The target is a bacterial DUF296 domain-containing protein: MKSKLLNQTPRTFALVFDKGDEVTAKLLQFAKENQLKASYFTALGSFSKATLGFFERERKDYKRIEIEEQVEVMSLFGNLAKDESAQYKLHAHVVIGKSDGSAHGGHLLKGHVWPTLELFLTETSEQLQRRVDEETNLPLIAIEQ

The starting design is a 72-residue minibinder: SAYVRYDIRDLKQDFRDVEEMVESGDDKKSILQMADVVLEEMEEYLKKHPDNEEIKELLKDFLKFIAEVKNQ

Predicted complex (target, then binder):
């Protein structure tokens, strides 16, 4: 993965992922390396394989959807925010297109890039915090009023 | 990570991905930064599954690997 700073205020980056990069791990590495506040991002590109998730309310856990073929990344939207332990948490949703043009979507658990993914990330001016929601056991964004 | 519970298979793949960075000749700083991400994920998994022997063995092997990279 290669990065370019596009704007200072707010910090805005272009991230270009290389063949074989795993998107979630590389984004977490980037956030730590740059000491990002909260951020949001969008992307387009392709995966050689991916794992998508669907949150099942009754289990309070994700059903995994394995994509074991080359796909187009038709959309990818997400954000980064710290939890109560100051660890970065990535939340992203994706729609992929298969070779027959069918579309499948879900929570992004893993995405292996091939040949590229083009991601634009904007840092927010303020911190956001994630806290574990007792009902869902998910680290939801917490807004203080 | 992706604020969802990881499967042990994901952590094994992450370990192999870091090993591949070494084999590809990536710079030491980049390798160690990625290893830190993976280590945090393994530790979070162990916290949620404290009796899982497979994660304990994986974490032991990964810590040994990190030490070897640092000594290059």
């Amino acid at each position: 993965m290669k990065s370019k700073l596009l704007n200072q205020t707010p910090r805005t980056f272009a991230l270009v992922f290389d063949k074989g990069d795993e998107v979630t791990a590389k984004l977490l590495q980037f956030a730590k390396e740059n000491q990002l506040k909260a951020s949001y991002f969008t992307a387009l590109g392709s995966f050689s394989k991916a794992t998508l998730g669907f949150f099942e309310r009754e289990r309070k856990d994700y059903k995994r959807i394995e994509i074991e073929e080359q796909v187009e990344v038709m959309s990818l939207f997400g954000n980064l925010a710290k939890d109560e332990s100051a660890q970065y948490k990535l939340h992203a949703h994706v729609v992929i297109g298969k070779s027959d043009g069918s579309a499948h979507g879900g929570h992004l658990l893993k995405g292996h890039v091939w040949p590229t993914l083009e991601l634009f990330l904007t840092e927010t001016s303020e911190q956001l915090q994630r806290r574990v929601d007792e009902e869902t056991n998910l680290p939801l964004i917490a807004i203080e009023q | 990570s992706a604020y969802v519970r990881y499967d042990i298979r994901d952590l094994k793949q992450d370990f192999r991905d870091v090993e591949e960075m070494v084999e590809s000749g990536d710079d030491k700083k980049s390798i160690l930064q990625m290893a830190d991400v993976v280590l945090e994920e393994m530790e979070e998994y162990l916290k949620k599954h404290p009796d899982n022997e497979e994660i304990k063995e994986l974490l032991k092997d990964f810590l040994k690997f990190i030490a070897e990279v640092k000594n290059q």

The binder's opening loop and first helix lie against target strands bearing Y62, R64, H91, H107 and K110. Its second helix runs along the target helix spanning A25 to E33 and reaches target K89. All structures and binding effects here are computed rather than measured, and may be mistaken.

## Candidate 1: positions 4 and 34

Swap in V to L at position 4 and M to Q at position 34, and the design ends up a weaker predicted binder. Binder V4 normally rests against target Y62, H107 and L109, and binder M34 against target A25, K26 and Q29. Extra bulk or polarity could disturb this packing, but the candidate has no reliable pose to examine. The starting design remains the current lead.

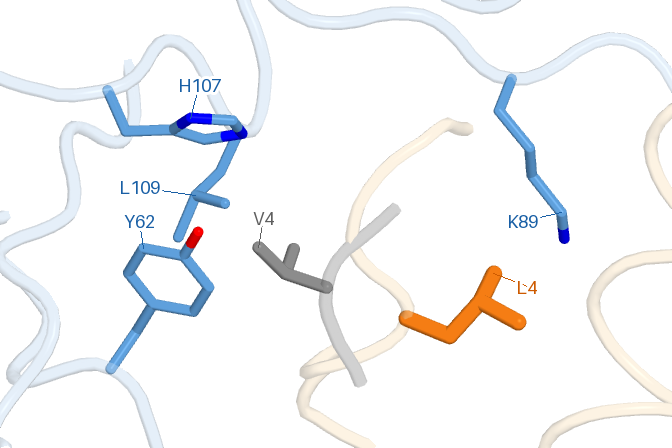
V to L at position 4, old side chain gray and new orange, with target Y62, K89, H107 and L109 in blue. Throughout, dashed lines are the polar contacts of just the one model drawn; the text counts only contacts that most of the models share.

## Candidate 2: positions 3 and 6

If the binder takes on Y to D at position 3 and Y to F at position 6, its predicted engagement is roughly preserved. Position 3 gives up a hydrogen bond to target H91 and broad packing, while position 6 leaves target K110. The pose shifts, and new second-helix contacts with target K32 and Q87 may compensate. Neither change is kept.

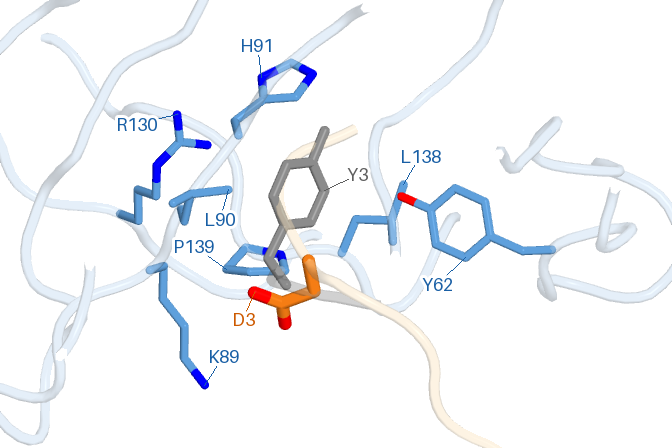
Y to D at position 3, with target K89, H91, R130 and P139.

## Candidate 3: positions 5 and 33

When R to Y at position 5 and Q to E at position 33 are applied, binding is expected to stay about level. The loop's new tyrosine hydrogen-bonds to target N137, which arginine only grazes. The glutamate keeps the old packing but puts negative charge beside target E33. The effects may cancel, and the current lead stands.

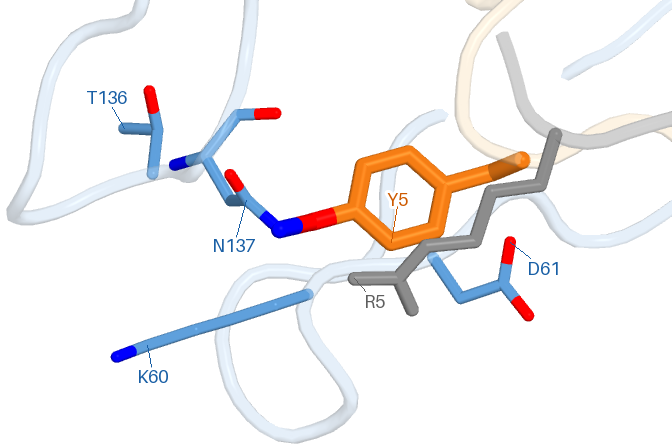
R to Y at position 5, with target K60, D61 and N137.

## Candidate 4: positions 13 and 36

Here is the takeaway for Q to K at position 13 with D to E at position 36: predicted binding deteriorates. Lysine could be repelled by target K49, and the longer acid could upset binder D36's salt bridge to target K32. Without a dependable pose, both remain guesses. The pair is dropped.

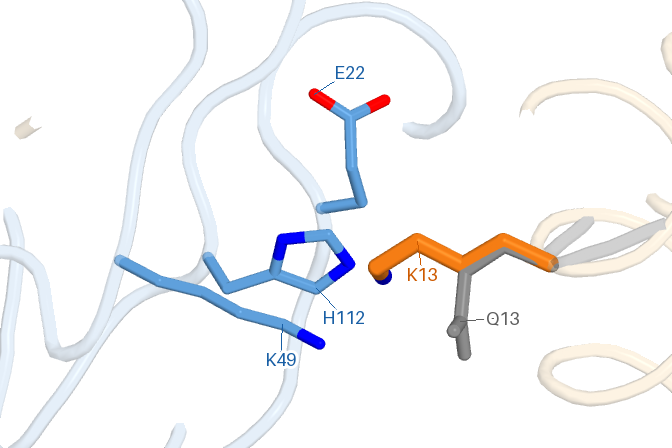
Q to K at position 13, laid onto the earlier pose, with target E22, K49 and H112.

## Candidate 5: positions 3 and 30

With Y to R at position 3 and S to Y at position 30, modelled engagement wanes. Arginine might be unwelcome near target R130, and tyrosine might crowd binder S30's backbone hydrogen bond with target Q29. The binder cannot be placed with confidence, and neither change advances.

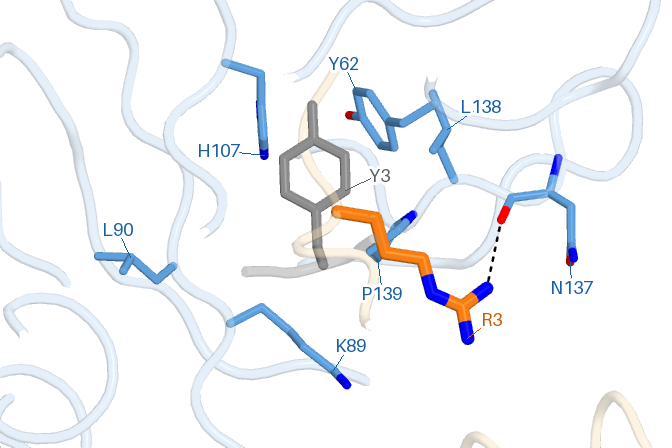
Y to R at position 3, with target Y62, K89, H107 and P139.

## Candidate 6: positions 2, 40 and 44

Swap in A to N at position 2, E to R at position 40 and E to D at position 44, and predicted binding ends up weaker. Binder A2 only brushes target L90, whereas binder E40 and E44 pair with target K32 and K89. Repulsion between arginine and target K32 is plausible, though no trustworthy pose confirms it. The current lead stays.

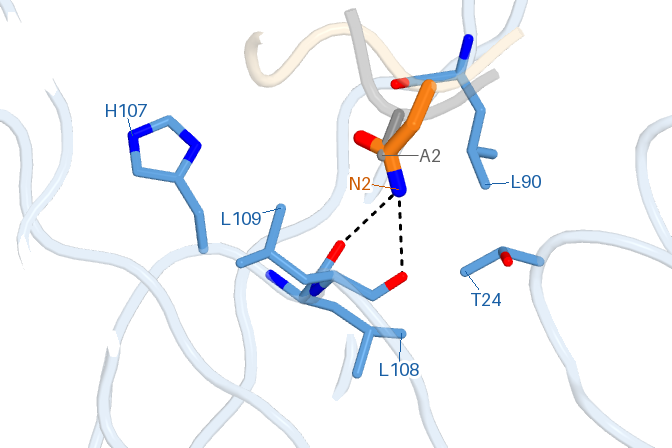
A to N at position 2, with target T24, L90 and H107.

## Candidate 7: positions 40 and 44

If the binder takes on E to N at position 40 and E to D at position 44, engagement is predicted to hold. Asparagine trades the salt bridge with target K32 for a hydrogen bond to target Q87, and aspartate still reaches target K89. Shorter side chains appear tolerable here, but the candidate is not adopted.

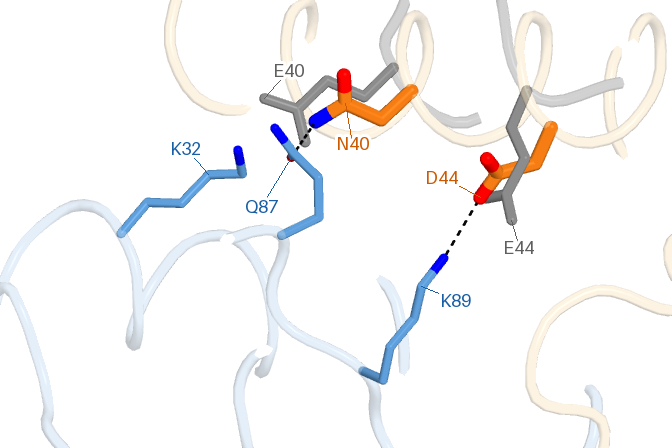
E to N at position 40 and E to D at position 44, with target K32, Q87 and K89.

## Candidate 8: positions 41 and 55

When E to L at position 41 and I to M at position 55 are applied, binding is expected to strengthen greatly. On the second helix, leucine packs against target L28, which glutamate scarcely reaches. Position 55, on the third helix, has no stable target contact either way. Replacing a charge with a hydrophobic partner for target L28 is the likelier cause, though it is not tested alone. Both changes enter the current lead.

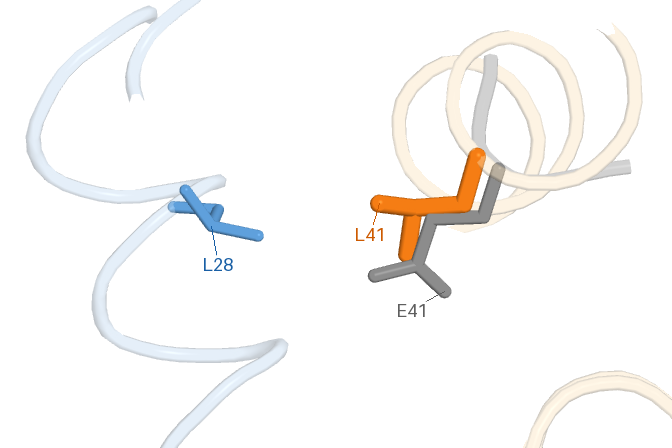
E to L at position 41, with target L28.

## Candidate 9: positions 13 and 33

The takeaway for Q to E at position 13 with Q to T at position 33 is that predicted binding improves greatly. Binder Q13 merely lies against target K110 and H112, whereas glutamate forms salt bridges with target K49 and K110 and hydrogen-bonds to H112. Threonine retains packing against target Q29 and E33 and adds K32. Charge pairing and closer packing may both contribute, and this candidate becomes the current lead.

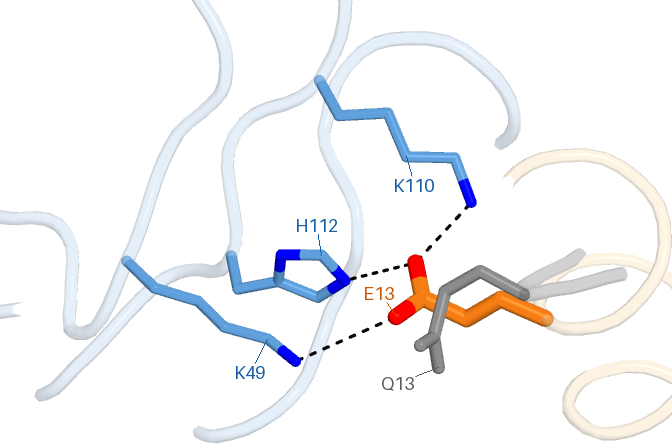
Q to E at position 13, with target K49, K110 and H112.

## Candidate 10: positions 5, 10 and 48

With R to N at position 5, D to A at position 10 and K to G at position 48, computed engagement falls sharply. In the current lead, binder R5 forms a salt bridge with target E22 and hydrogen-bonds to target T24 and the L109 backbone. Asparagine offers only a backbone hydrogen bond with target R64, while alanine loses the salt bridge to that residue. These losses probably matter, and glycine may also loosen the second helix. All are discarded.

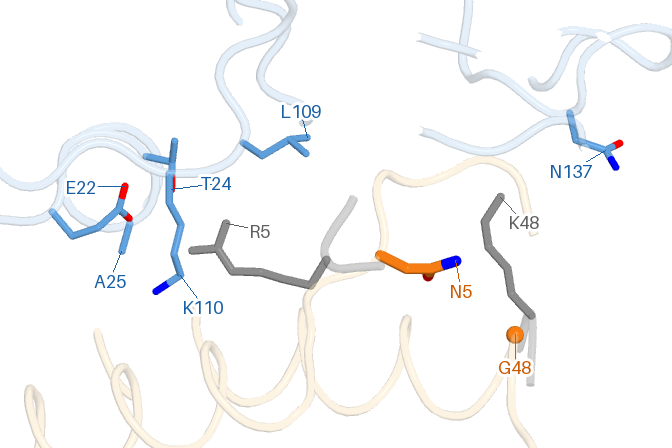
R to N at position 5 and K to G at position 48, with target E22, T24, L109 and N137.

## Candidate 11: positions 3 and 33

Swap in Y to W at position 3 and T to H at position 33, and the design ends up a far weaker predicted binder. Tryptophan packs widely, including against target Y62, H91 and P139, where the current lead's tyrosine makes little contact. Histidine loses target K32 but hydrogen-bonds to target E33. These contacts do not explain the drop. The current lead is retained.

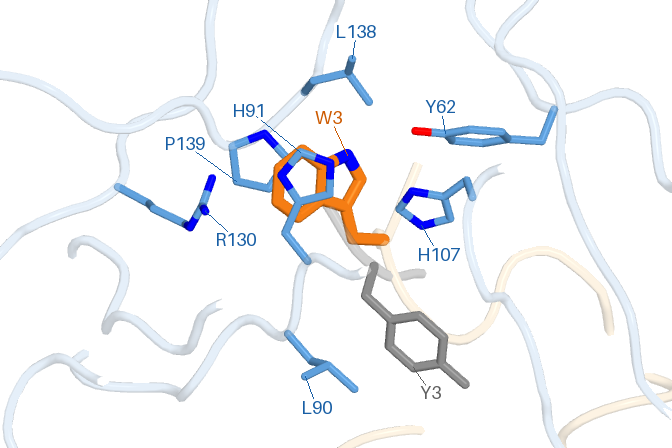
Y to W at position 3, with target Y62, H91, H107 and P139.

## Candidate 12: positions 2, 6 and 14

If the binder takes on A to H at position 2, Y to K at position 6 and D to Q at position 14, predicted engagement is impaired. Position 2 moves from target H91 to N137, and position 6 exchanges packing against target D61 and Y62 for polar contacts with E22, T24 and L109. Glutamine loses the salt bridge to target K110, and binder E13 loses its bond to target H112. The losses seem to outweigh the gains, so nothing carries forward.

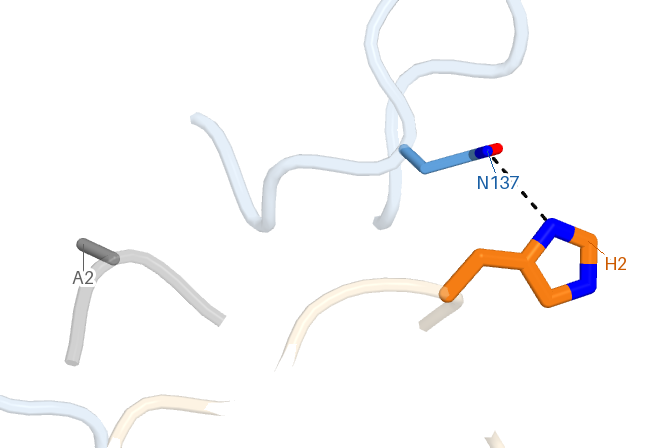
A to H at position 2, with target N137 and the old binder laid onto the new pose.

## Candidate 13: positions 6, 21 and 44

When Y to E at position 6, M to Y at position 21 and E to Q at position 44 are applied, modelled binding stays much the same. Position 6 loses its packing and brings like charge near target D61, perhaps offset by the new tyrosine meeting target K26. Glutamine replaces the salt bridge to target K89 with hydrogen bonds to it and target Q87. The current lead is unchanged.

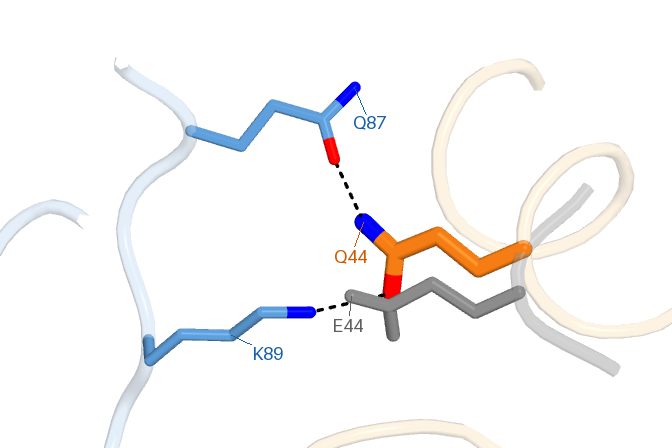
E to Q at position 44, with target Q87 and K89.

## Candidate 14: positions 34 and 36

The takeaway for M to S at position 34 with D to N at position 36 is that predicted binding deteriorates severely. Methionine covers target A25, K26 and Q29, while the small serine only skims Q29. Position 36 hardly meets target K32 before or after, so lost methionine packing is the more plausible cause. Both changes are set aside.

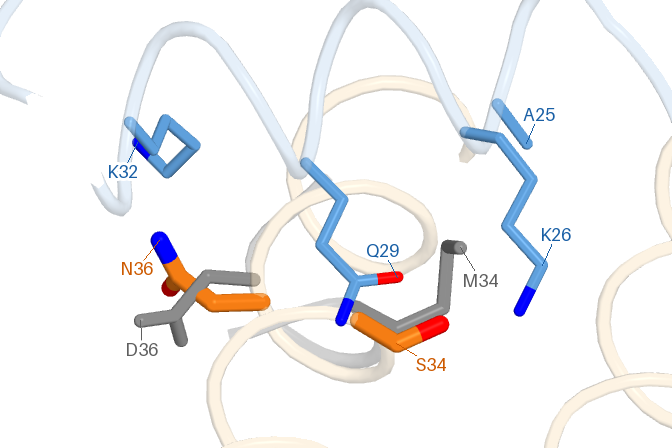
M to S at position 34 and D to N at position 36, with target A25, K26, Q29 and K32.

## Candidate 15: positions 1 and 13

With S to K at position 1 and E to F at position 13, predicted engagement weakens. The pose shifts, and position 1 leaves target K89 for a backbone hydrogen bond with target N137. Phenylalanine leans on target H112 but cannot replace the salt bridges to K49 and K110, suggesting that this basic patch prefers an acid. The current lead holds.

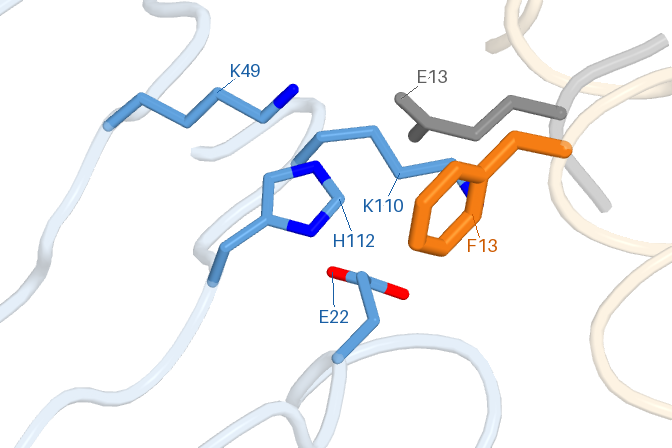
E to F at position 13, with target K49, K110 and H112.

## Candidate 16: positions 23, 40 and 44

Swap in E to K at position 23 and E to D at positions 40 and 44, and the design ends up a stronger predicted binder. The shorter acids keep their salt bridges to target K32 and K89, and position 44 no longer sits close to the negative target D83. Binder Y3 also gains contacts with target H107, R130 and P139. Either effect could help, as could position 23 indirectly, though it has no lasting target contact. All the changes are kept.

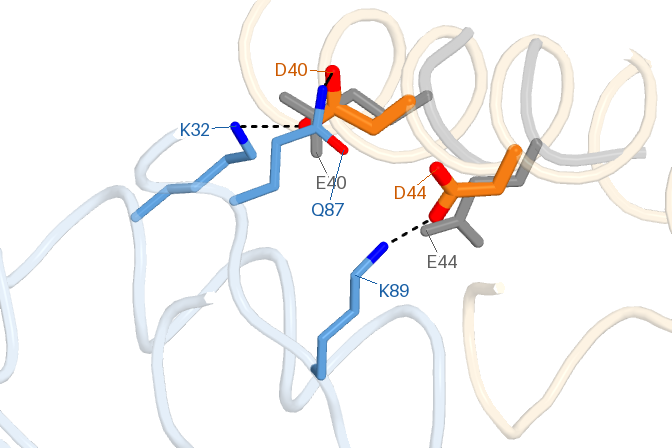
E to D at positions 40 and 44, with target K32, Q87 and K89.

## The final design and the target's preferences

Candidate 16 is the best overall, with a confidently modelled interface and far better predicted binding than the start: SAYVRYDIRDLKEDFRDVEEMVKSGDDKKSILTMADVVLDLMEDYLKKHPDNEEMKELLKDFLKFIAEVKNQ

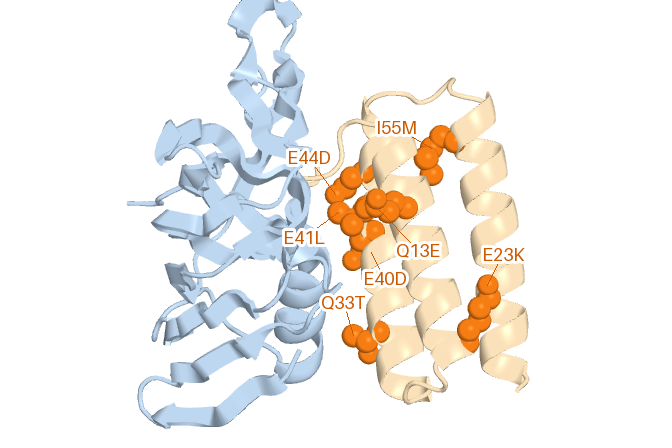
The final complex, target pale blue and binder pale orange, with side chains that differ from the start as orange spheres.

The predictions favor a hydrophobic face on the binder's second helix, with M34, V37 and L41 covering the target around A25, L28 and Q29, and a compact threonine at binder position 33. They also favor acids opposite basic residues: binder D10, E13 and D14 facing target R64, K49 and K110, and binder D40 and D44 facing target K32 and K89. Neutral amides appear tolerable at those last positions. In the binder's loop, R5 supplies polar contacts to target E22, T24 and L109, while Y3's packing varies between models.

Because the changes come in groups, single-position lessons are inferences. The predictions argue against shrinking M34, removing the R5 and D10 side chains together, placing positive charge at binder positions 13 or 40, or enlarging positions 3 and 33 together, even when the added bulk makes more contact.